Side-chain substitutions in an antibody Fv modelled against ferrous iron transport protein A

The target is ferrous iron transport protein A from Gammaproteobacteria: MTISFCSLKPGESAQLVEYRDVPHDYQQHLESMGLTVGTWFCVERIAPLGDPMQIRLRGFSLGLRKQEASGLRVIKR

The starting Fv, with heavy (HC) and light (LC) chains each numbered sequentially, is: VH: QVQLKESGPDLVQPSQTLSLTCTVSGFSVTSYGVHWVRQPPGKGLEWVGTLESGGKTNYNSALKSRLSISRDTSKNQVFLKLSSLETEDTAMYYCTRRPVWRNSENGVSYWGQGTSVTVSS VL: DIQMTQTTSSLSASLGDRVTFSCRASQDVEDELNWYQQKPDGTVKLLIFYTSNLASGVPSRFSGSGSGTDYSLTIANLEQEDFATYFCQQGVNLPYTFGSGTKLEIK

Structure prediction before any mutation:
């Protein structure tokens, strides 16, 4: 079942399935960091106020703000 | 300055095809998606469809069989075509860019002024 | 499709009042809930995005709250320019549906 990236909780793993209506430069930025369609990642933590979300992929960590990442569609493991 | 402006005919007949243009300035239609939204008289807003920055389209399923959204990137314009018009397609039509949260564009959304379309014989 | 319900079609209030608008979604919209103001001339302006974030240039007397399926917009100290129609929109799933709107009228 496809869900929003923003609904994931700490410790959950998911696979990116779609960039939906994401600004072009932001999508290119995330793709350059290795977050391409089909990539698996894990949510490491979410800051105390619920934003940003820190994920781990390919051996490094990446911080995403929910508003910027609202168009990332994922399938939870 | 970011601006979206809708243009097209204000009166069309049933069974014809509506053709509207959204002319965009202040950002590239290849950088941000453009949405079409309509509002029938005295009613609420209805999302029509989106042309995403990469060229992918998403259509409201209620309109999908009659709807085509495309663009001319060299003119920075987005087009709406709605075929087999019915009187129920009478509405104010808007093109918009949805809110984004990025550095200098914190919480900014842009709407055109809208263009009125009447479908009547 | 996700239905967005604004059960109150109109509210009456006086200058200086505090009013709250309600919006209910048919399923969890994951805080991706926006509020818009529509003036009588048809112009539309974003007020609140992602549940509680004030859009650029919007006065602090506007605030948003909620989670899951239940969301609210509050206007404190109503001013003349605030008498307009307010509608919510979910941005989580296609089609990006709107509420039917609540018109704020001067008492």
């Amino acid at each position: 079942m496809t869900i929003s990236f923003c609904s994931l909780k700490p410790g959950e793993s998911a696979q990116l399935v779609e960039y939906r209506d994401v600004p072009h430069d932001y999508q290119q930025h995330l793709e350059s960091m290795g977050l391409t369609v089909g990539t698996w990642f894990c949510v490491e933590r979410i800051a105390p106020l619920g934003d940003p979300m820190q994920i781990r992929l390919r051996g490094f960590s990446l911080g995403l703000r929910k508003q910027e990442a609202s168009g990332l569609r994922v399938i939870k493991r | 300055q970011v601006q979206l402006k809708e243009s097209g005919p204000d009166l069309v007949q049933p069974s014809q095809t509506l053709s509207l243009t959204c002319t965009v300035s202040g950002f590239s239609v290849t950088s941000y998606g453009v949405h079409w939204v309509r509002q029938p008289p005295g009613k609420g807003l209805e999302w029509v469809g989106t042309l995403e920055s990469g060229g992918k389209t998403n259509y409201n399923s209620a309109l999908k069989s009659r709807l085509s959204i495309s663009r001319d990137t060299s003119k920075n314009q987005v087009f709406l075509k709605l075929s087999s018009l019915e009187t129920e397609d009478t509405a104010m039509y808007y093109c918009t860019r949805r809110p984004v949260w990025r550095n200098s564009e914190n919480g900014v959304s842009y709407w055109g002024q809208g263009t009125s379309v009447t479908v009547s014989s | 499709d996700i239905q967005m319900t604004q059960t109150t079609s109109s509210l009456s209030a006086s200058l200086g009042d505090r009013v709250t608008f309600s919006c209910r979604a048919s399923q969890d919209v994951e805080d991706e809930l926006n509020w818009y103001q529509q003036k009588p001339d048809g112009t539309v302006k974003l007020l609140i995005f992602y549940t509680s974030n004030l859009a650029s240039g919007v006065p602090s007397r506007f605030s948003g709250s909620g989670s899951g399926t239940d969301y609210s917009l509050t206007i404190a100290n109503l001013e003349q320019e605030d008498f307009a129609t307010y509608f919510c929109q979910q941005g989580v799933n296609l089609p990006y549906t709107f509420g039917s709107g609540t018109k704020l009228e001067i008492k």

All structures and binding outcomes described here are computed, and none has been tested experimentally.

The first variant changes HC serine 31 to glutamine and is expected to be a stronger binder than the starting design. The serine, in CDR-H1, offers only a backbone hydrogen bond to target His24. Glutamine keeps that bond, lies against His24 and Asp25, and hydrogen-bonds to both the backbone and side chain of Asp25, so its longer polar reach probably accounts for the gain. This variant becomes the reference for comparison.

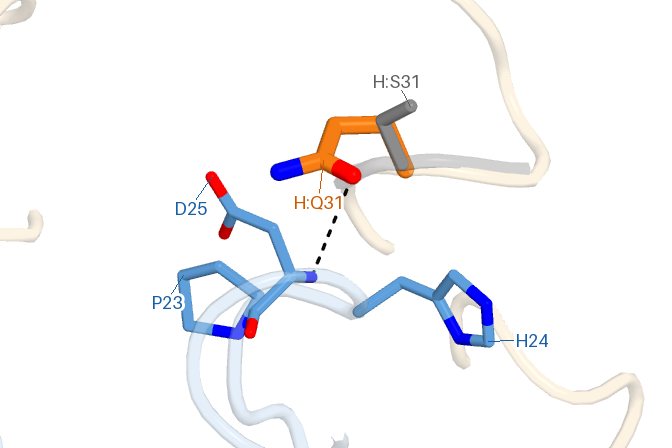
HC serine 31 to glutamine near target Pro23, His24 and Asp25, with the old side chain gray, the new one orange and target residues blue. Dashes in these pictures mark polar contacts in a single prediction; the discussion ignores those that don't recur across predictions.

Changing LC asparagine 93 to glutamine in CDR-L3 leaves predicted binding about the same. The hydrogen bond to target Arg73 disappears and glutamine only grazes target Arg20, but the backbone of LC Val92 gains a bond to Arg20, which may compensate. The reference keeps asparagine.

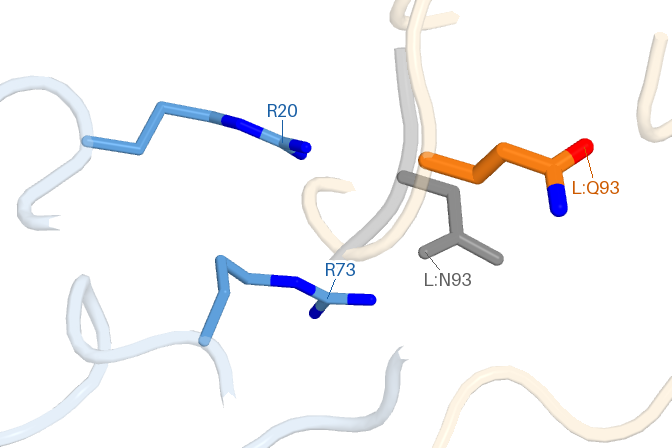
LC asparagine 93 to glutamine, with target Arg20 and Arg73.

HC threonine 30 to valine, combined with LC tyrosine 96 to tryptophan, is expected to give a weaker binder. Either residue at HC 30 merely brushes target His24, and tryptophan loses the tyrosine's marginal contact with target Arg20. LC Leu94 also leaves Arg20, and HC Arg102 leaves target Tyr26. The larger ring may disturb its neighbours, though neither substitution is isolated.

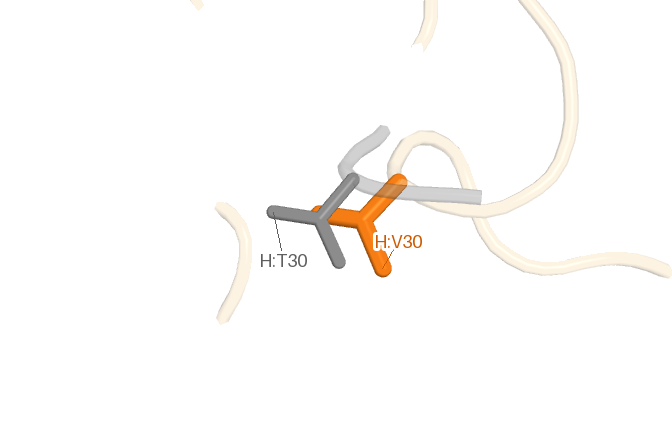
HC threonine 30 to valine, with no target residue close enough to be drawn.

With HC valine 100 to isoleucine in CDR-H3, expected binding is essentially unchanged. Both side chains rest against target Pro23, and the extra carbon finds no new partner. Although the LC Val92 backbone gains a bond to target Arg20, valine stays at HC 100.

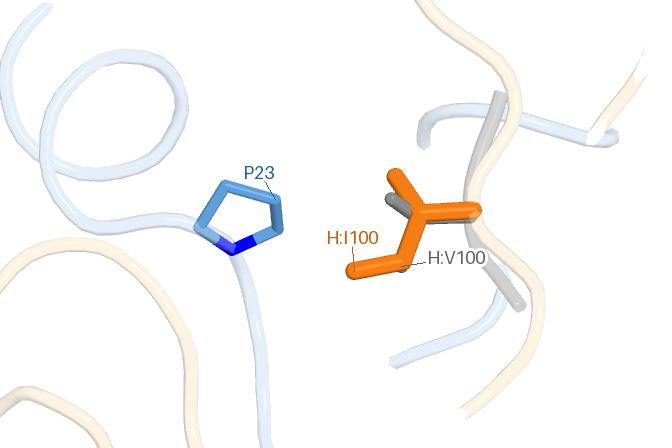
HC valine 100 to isoleucine, beside target Pro23.

A far weaker binder is expected from HC glutamate 52 to asparagine. Despite lying near the like charge of target Glu18, this CDR-H2 glutamate fits against target Arg20 and Asp21 and hydrogen-bonds to the Asp21 backbone. The shorter asparagine loses these contacts and only skims target Tyr19. They appear to be worth much more than any relief from repulsion.

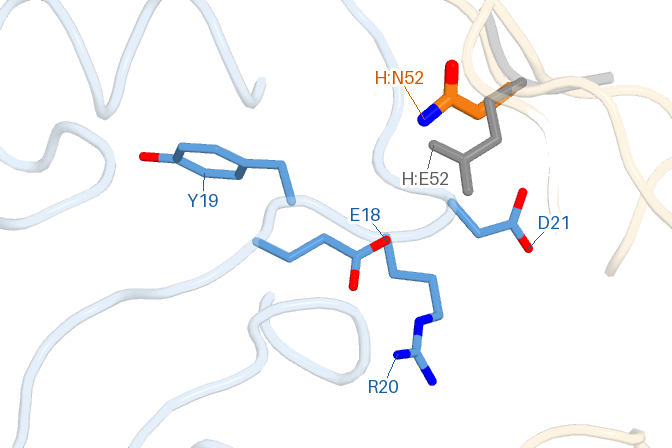
HC glutamate 52 to asparagine, with target Glu18, Tyr19, Arg20 and Asp21.

The variant pairing HC glutamate 52 to leucine with LC glutamate 32 to aspartate is expected to be a much weaker binder. Leucine still meets target Asp21 but cannot hydrogen-bond to it, and it loses target Arg20. The salt bridge from HC Lys56 to target Glu18 also breaks. In CDR-L1, the shorter aspartate scarcely reaches target Ser70, against which glutamate rested, so both substitutions may contribute.

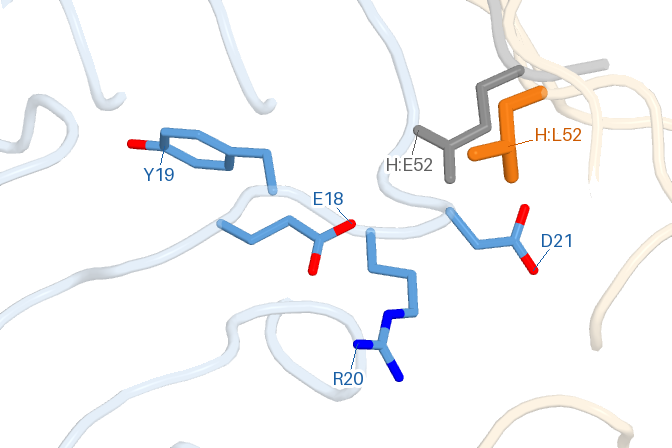
HC glutamate 52 to leucine, with target Glu18, Tyr19, Arg20 and Asp21.

Introducing HC threonine 30 to leucine and HC glutamate 52 to phenylalanine likewise makes for a far weaker predicted binder. The complex cannot be modelled reliably, so no new contacts can be described. Losing the glutamate's hydrogen bond is a plausible cause, but the leucine cannot be ruled out.

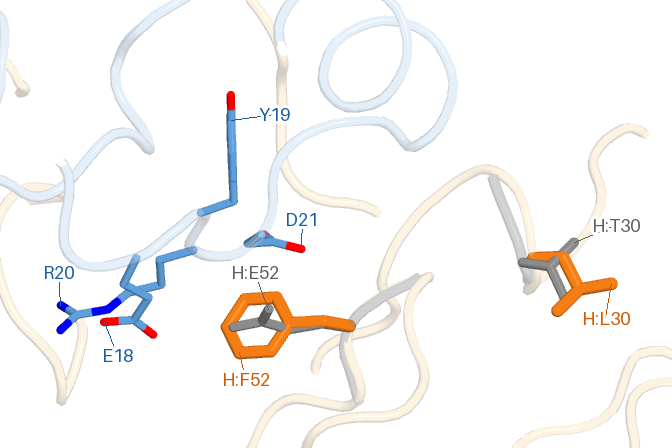
HC glutamate 52 to phenylalanine and HC threonine 30 to leucine, laid onto the reference pose with target Glu18, Tyr19, Arg20 and Asp21.

HC valine 100 to phenylalanine, together with LC glutamate 30 to asparagine, is expected to yield a stronger binder. Where valine meets only target Pro23, the aromatic ring also covers Tyr26 and Glu68. Asparagine, in CDR-L1, sheds a charge while keeping the contact with target Ser7. The ring's wider footprint is the more visible explanation, although the two effects cannot be separated. Both substitutions enter the reference.

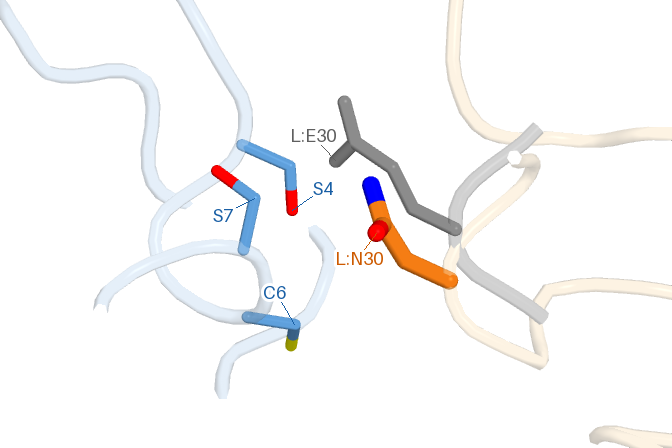
LC glutamate 30 to asparagine, near target Ser4, Cys6 and Ser7.

When HC arginine 98 to serine accompanies LC valine 92 to phenylalanine, a much weaker binder is expected. The CDR-H3 arginine forms a salt bridge with target Asp21 and a hydrogen bond with target Ser70, whereas serine manages only a hydrogen bond to Asp21. Phenylalanine preserves the valine's backbone bond to target Arg73. The Fv shifts, giving LC Glu32 contacts with target Ser4 and Arg73 but costing others at Ser7, Gln67 and Arg73. The missing charge pair is a likely, though unisolated, cause.

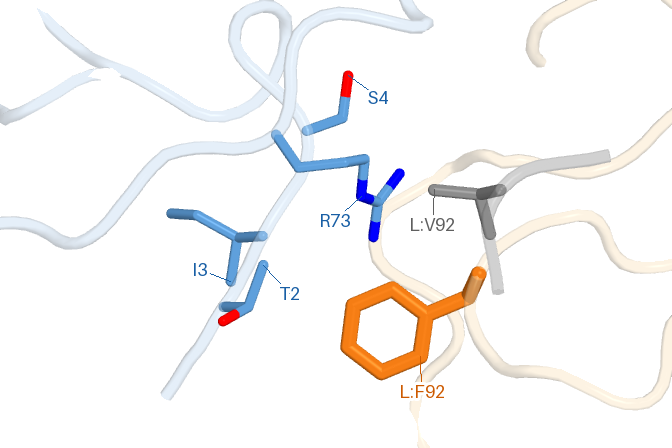
LC valine 92 to phenylalanine, with target Thr2, Ile3, Ser4 and Arg73.

The combination of HC glutamate 52 to leucine and HC lysine 56 to arginine is expected to be a weaker binder. Arginine maintains the salt bridge to target Glu18, and leucine lies against target Arg20 and Asp21. However, the hydrogen bond to the Asp21 backbone is gone, as is one from HC Ser53 to the backbone of target Val22. Shape alone seems unable to replace the glutamate.

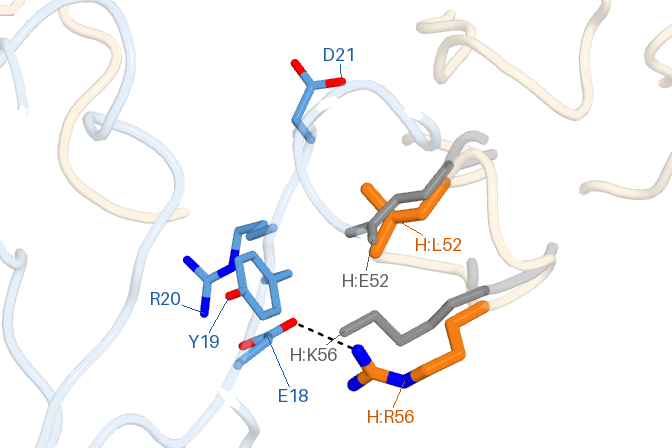
HC glutamate 52 to leucine and HC lysine 56 to arginine, with target Glu18, Tyr19, Arg20 and Asp21.

Reverting HC phenylalanine 100 to valine while changing LC leucine 94 to valine also gives a weaker predicted binder. HC Val100 keeps target Pro23 but gives up Tyr26 and Glu68. LC Val94 still meets target Arg20, which now lies near the like charge of HC Lys56. The result supports the value of the ring without proving it.

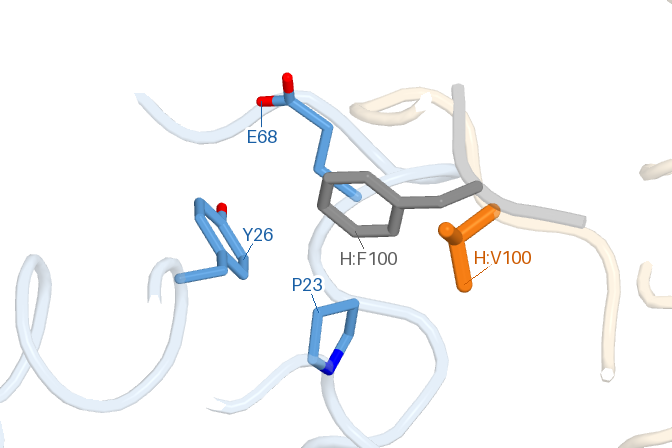
HC phenylalanine 100 to valine, with target Pro23, Tyr26 and Glu68.

HC arginine 102 to aspartate, in CDR-H3, is expected to produce a far weaker binder. Both residues make only glancing contact with target Glu68 here, so direct contacts explain little. An acid near that glutamate may be repelled, and the Fv does shift. LC Tyr50 loses target Lys66 and Gln67 and LC Asn30 loses target Ser7, while LC Glu32 gains bonds to target Ser4 and Arg73.

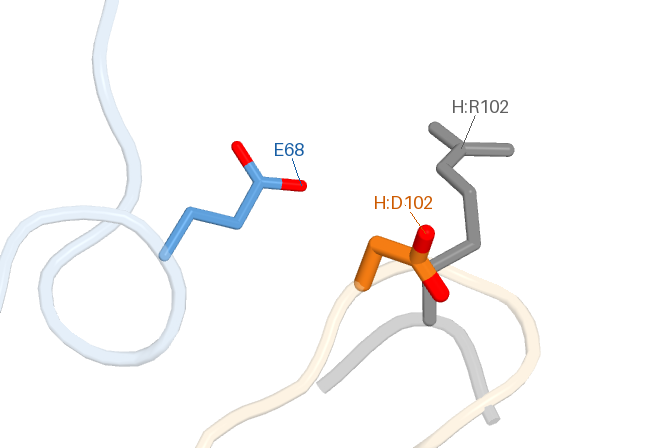
HC arginine 102 to aspartate, beside target Glu68.

With LC tyrosine 50 to phenylalanine and LC glycine 91 to leucine, the Fv is expected to be a stronger binder. Without its hydroxyl, the CDR-L2 ring keeps target Lys66 and Gln67 and adds Cys6, which LC Asn30 now also reaches. A nonpolar ring may suit the cysteine better. Leucine, like glycine, makes no lasting target contact but could contribute by steadying CDR-L3. Both are carried into the reference.

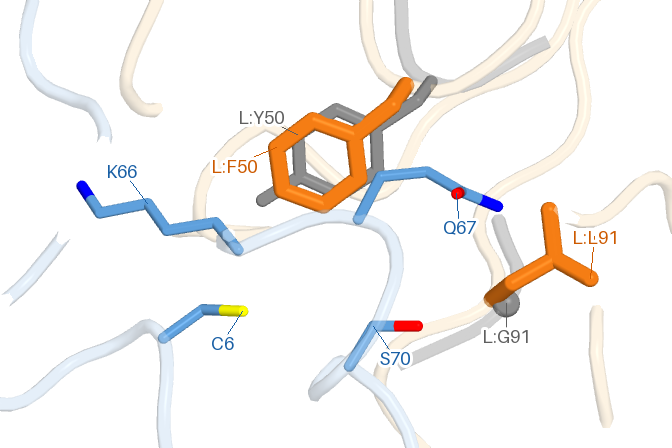
LC tyrosine 50 to phenylalanine and LC glycine 91 to leucine, with target Cys6, Lys66, Gln67 and Ser70.

LC tyrosine 96 to phenylalanine makes little difference to expected binding. Either ring only brushes target Arg20, suggesting that the hydroxyl matters little. HC Trp101 loses contact with target Arg65 and HC Arg102 loses a salt bridge to target Glu68, without evident cost. Tyrosine is retained.

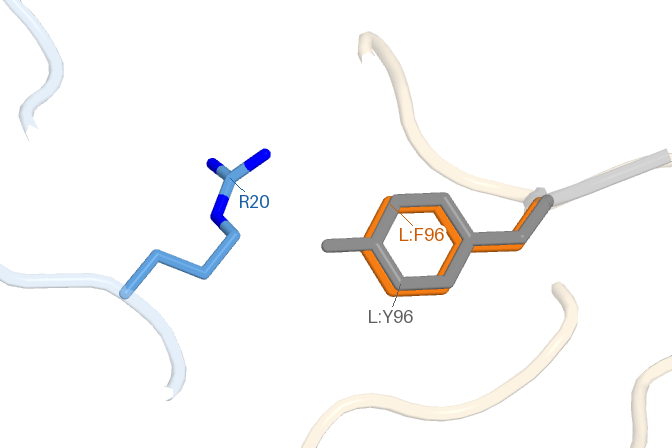
LC tyrosine 96 to phenylalanine, beside target Arg20.

The variant carrying LC phenylalanine 50 to aspartate is expected to be a weaker binder. Aspartate keeps target Gln67 but loses Cys6 and Lys66. A new salt bridge from LC Asp31 to Lys66 and a hydrogen bond from LC Asn53 to Gln67 apparently cannot make up for the ring's surface.

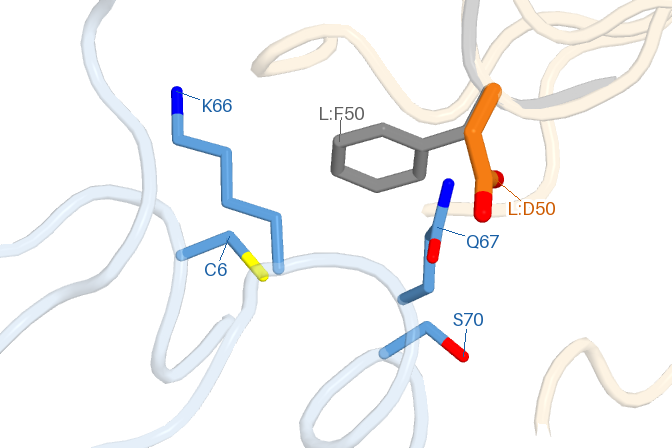
LC phenylalanine 50 to aspartate, with target Cys6, Lys66, Gln67 and Ser70.

For HC glutamate 52 to lysine with LC leucine 94 to alanine, the expectation is a much weaker binder. Lysine pairs with target Glu18 and still meets Arg20, but it loses Asp21, and HC Lys56 loses its own bridge to Glu18. Alanine no longer reaches Arg20, though LC Leu91 and LC Tyr96 gain hydrogen bonds to it. The charge reversal seems merely to exchange salt bridges, while both substitutions sacrifice contacts.

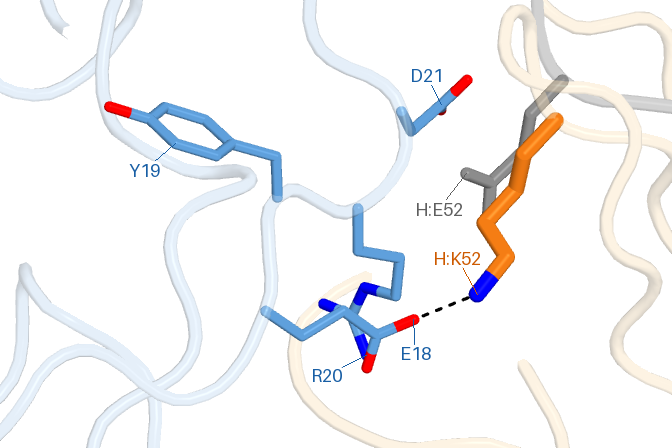
HC glutamate 52 to lysine, with target Glu18, Tyr19, Arg20 and Asp21.

LC phenylalanine 49 to isoleucine, alongside LC leucine 94 to lysine, is expected to make a weaker binder. At framework position 49, isoleucine hardly reaches target Gln67, which the ring covered. Lysine replaces nonpolar contact with target Arg20 with a nearby like charge. HC Arg102 also loses target Glu68, and LC Asn30 loses target Cys6. Either substitution could be responsible.

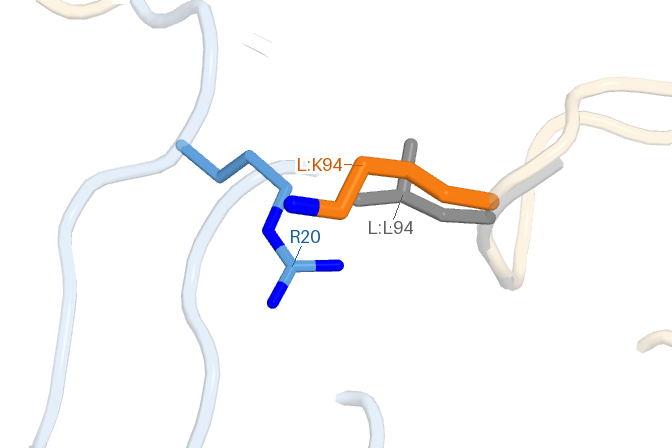
LC leucine 94 to lysine, beside target Arg20.

A weaker binder is expected from LC phenylalanine 50 to proline. Like aspartate, proline holds only target Gln67, leaving Cys6 and Lys66. LC Asp31 again bridges to Lys66, and HC His35 settles against target Asp21. Similar losses from such different residues suggest that the missing aromatic ring is the cause.

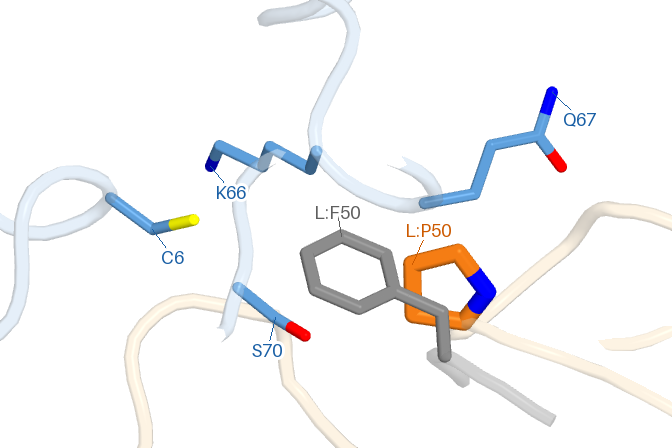
LC phenylalanine 50 to proline, with target Cys6, Lys66, Gln67 and Ser70.

The best design differs from the start at HC Gln31, HC Phe100, LC Asn30, LC Phe50 and LC Leu91. It has a confidently modelled interface and is expected to be a far stronger binder: VH: QVQLKESGPDLVQPSQTLSLTCTVSGFSVTQYGVHWVRQPPGKGLEWVGTLESGGKTNYNSALKSRLSISRDTSKNQVFLKLSSLETEDTAMYYCTRRPFWRNSENGVSYWGQGTSVTVSS VL: DIQMTQTTSSLSASLGDRVTFSCRASQDVNDELNWYQQKPDGTVKLLIFFTSNLASGVPSRFSGSGSGTDYSLTIANLEQEDFATYFCQQLVNLPYTFGSGTKLEIK

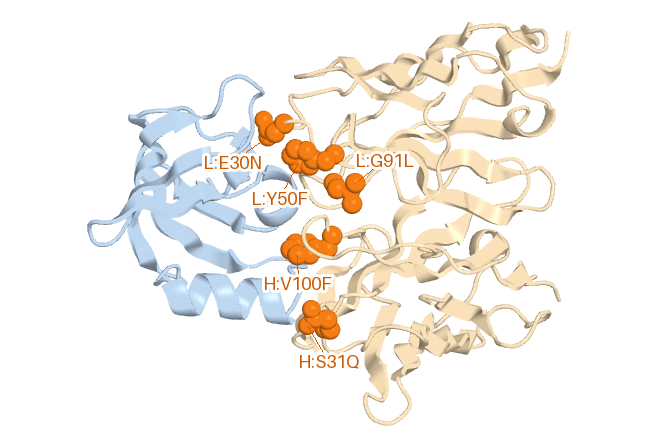
The final complex, with the target pale blue, the binder pale orange and side chains that differ from the start as orange spheres.

The predictions favor polar partners along the target stretch from Glu18 to Asp25. Target Asp21 is central, meeting HC Glu52 through its backbone and pairing with HC Arg98, and every variant that replaces either is predicted to bind more weakly. A long amide at HC 31 suits target Asp25, and a basic residue at HC 56 complements target Glu18.

Elsewhere the models favor aromatic rings, at HC 100 over target Pro23, Tyr26 and Glu68, at LC 50 over target Cys6, Lys66 and Gln67, and probably at LC 49. They also favor arginine at HC 102 near target Glu68 and, less certainly, leucine at LC 94 against target Arg20. They argue against an acid at HC 102, a small residue at LC 50, and replacing HC Glu52 simply because a like charge lies nearby.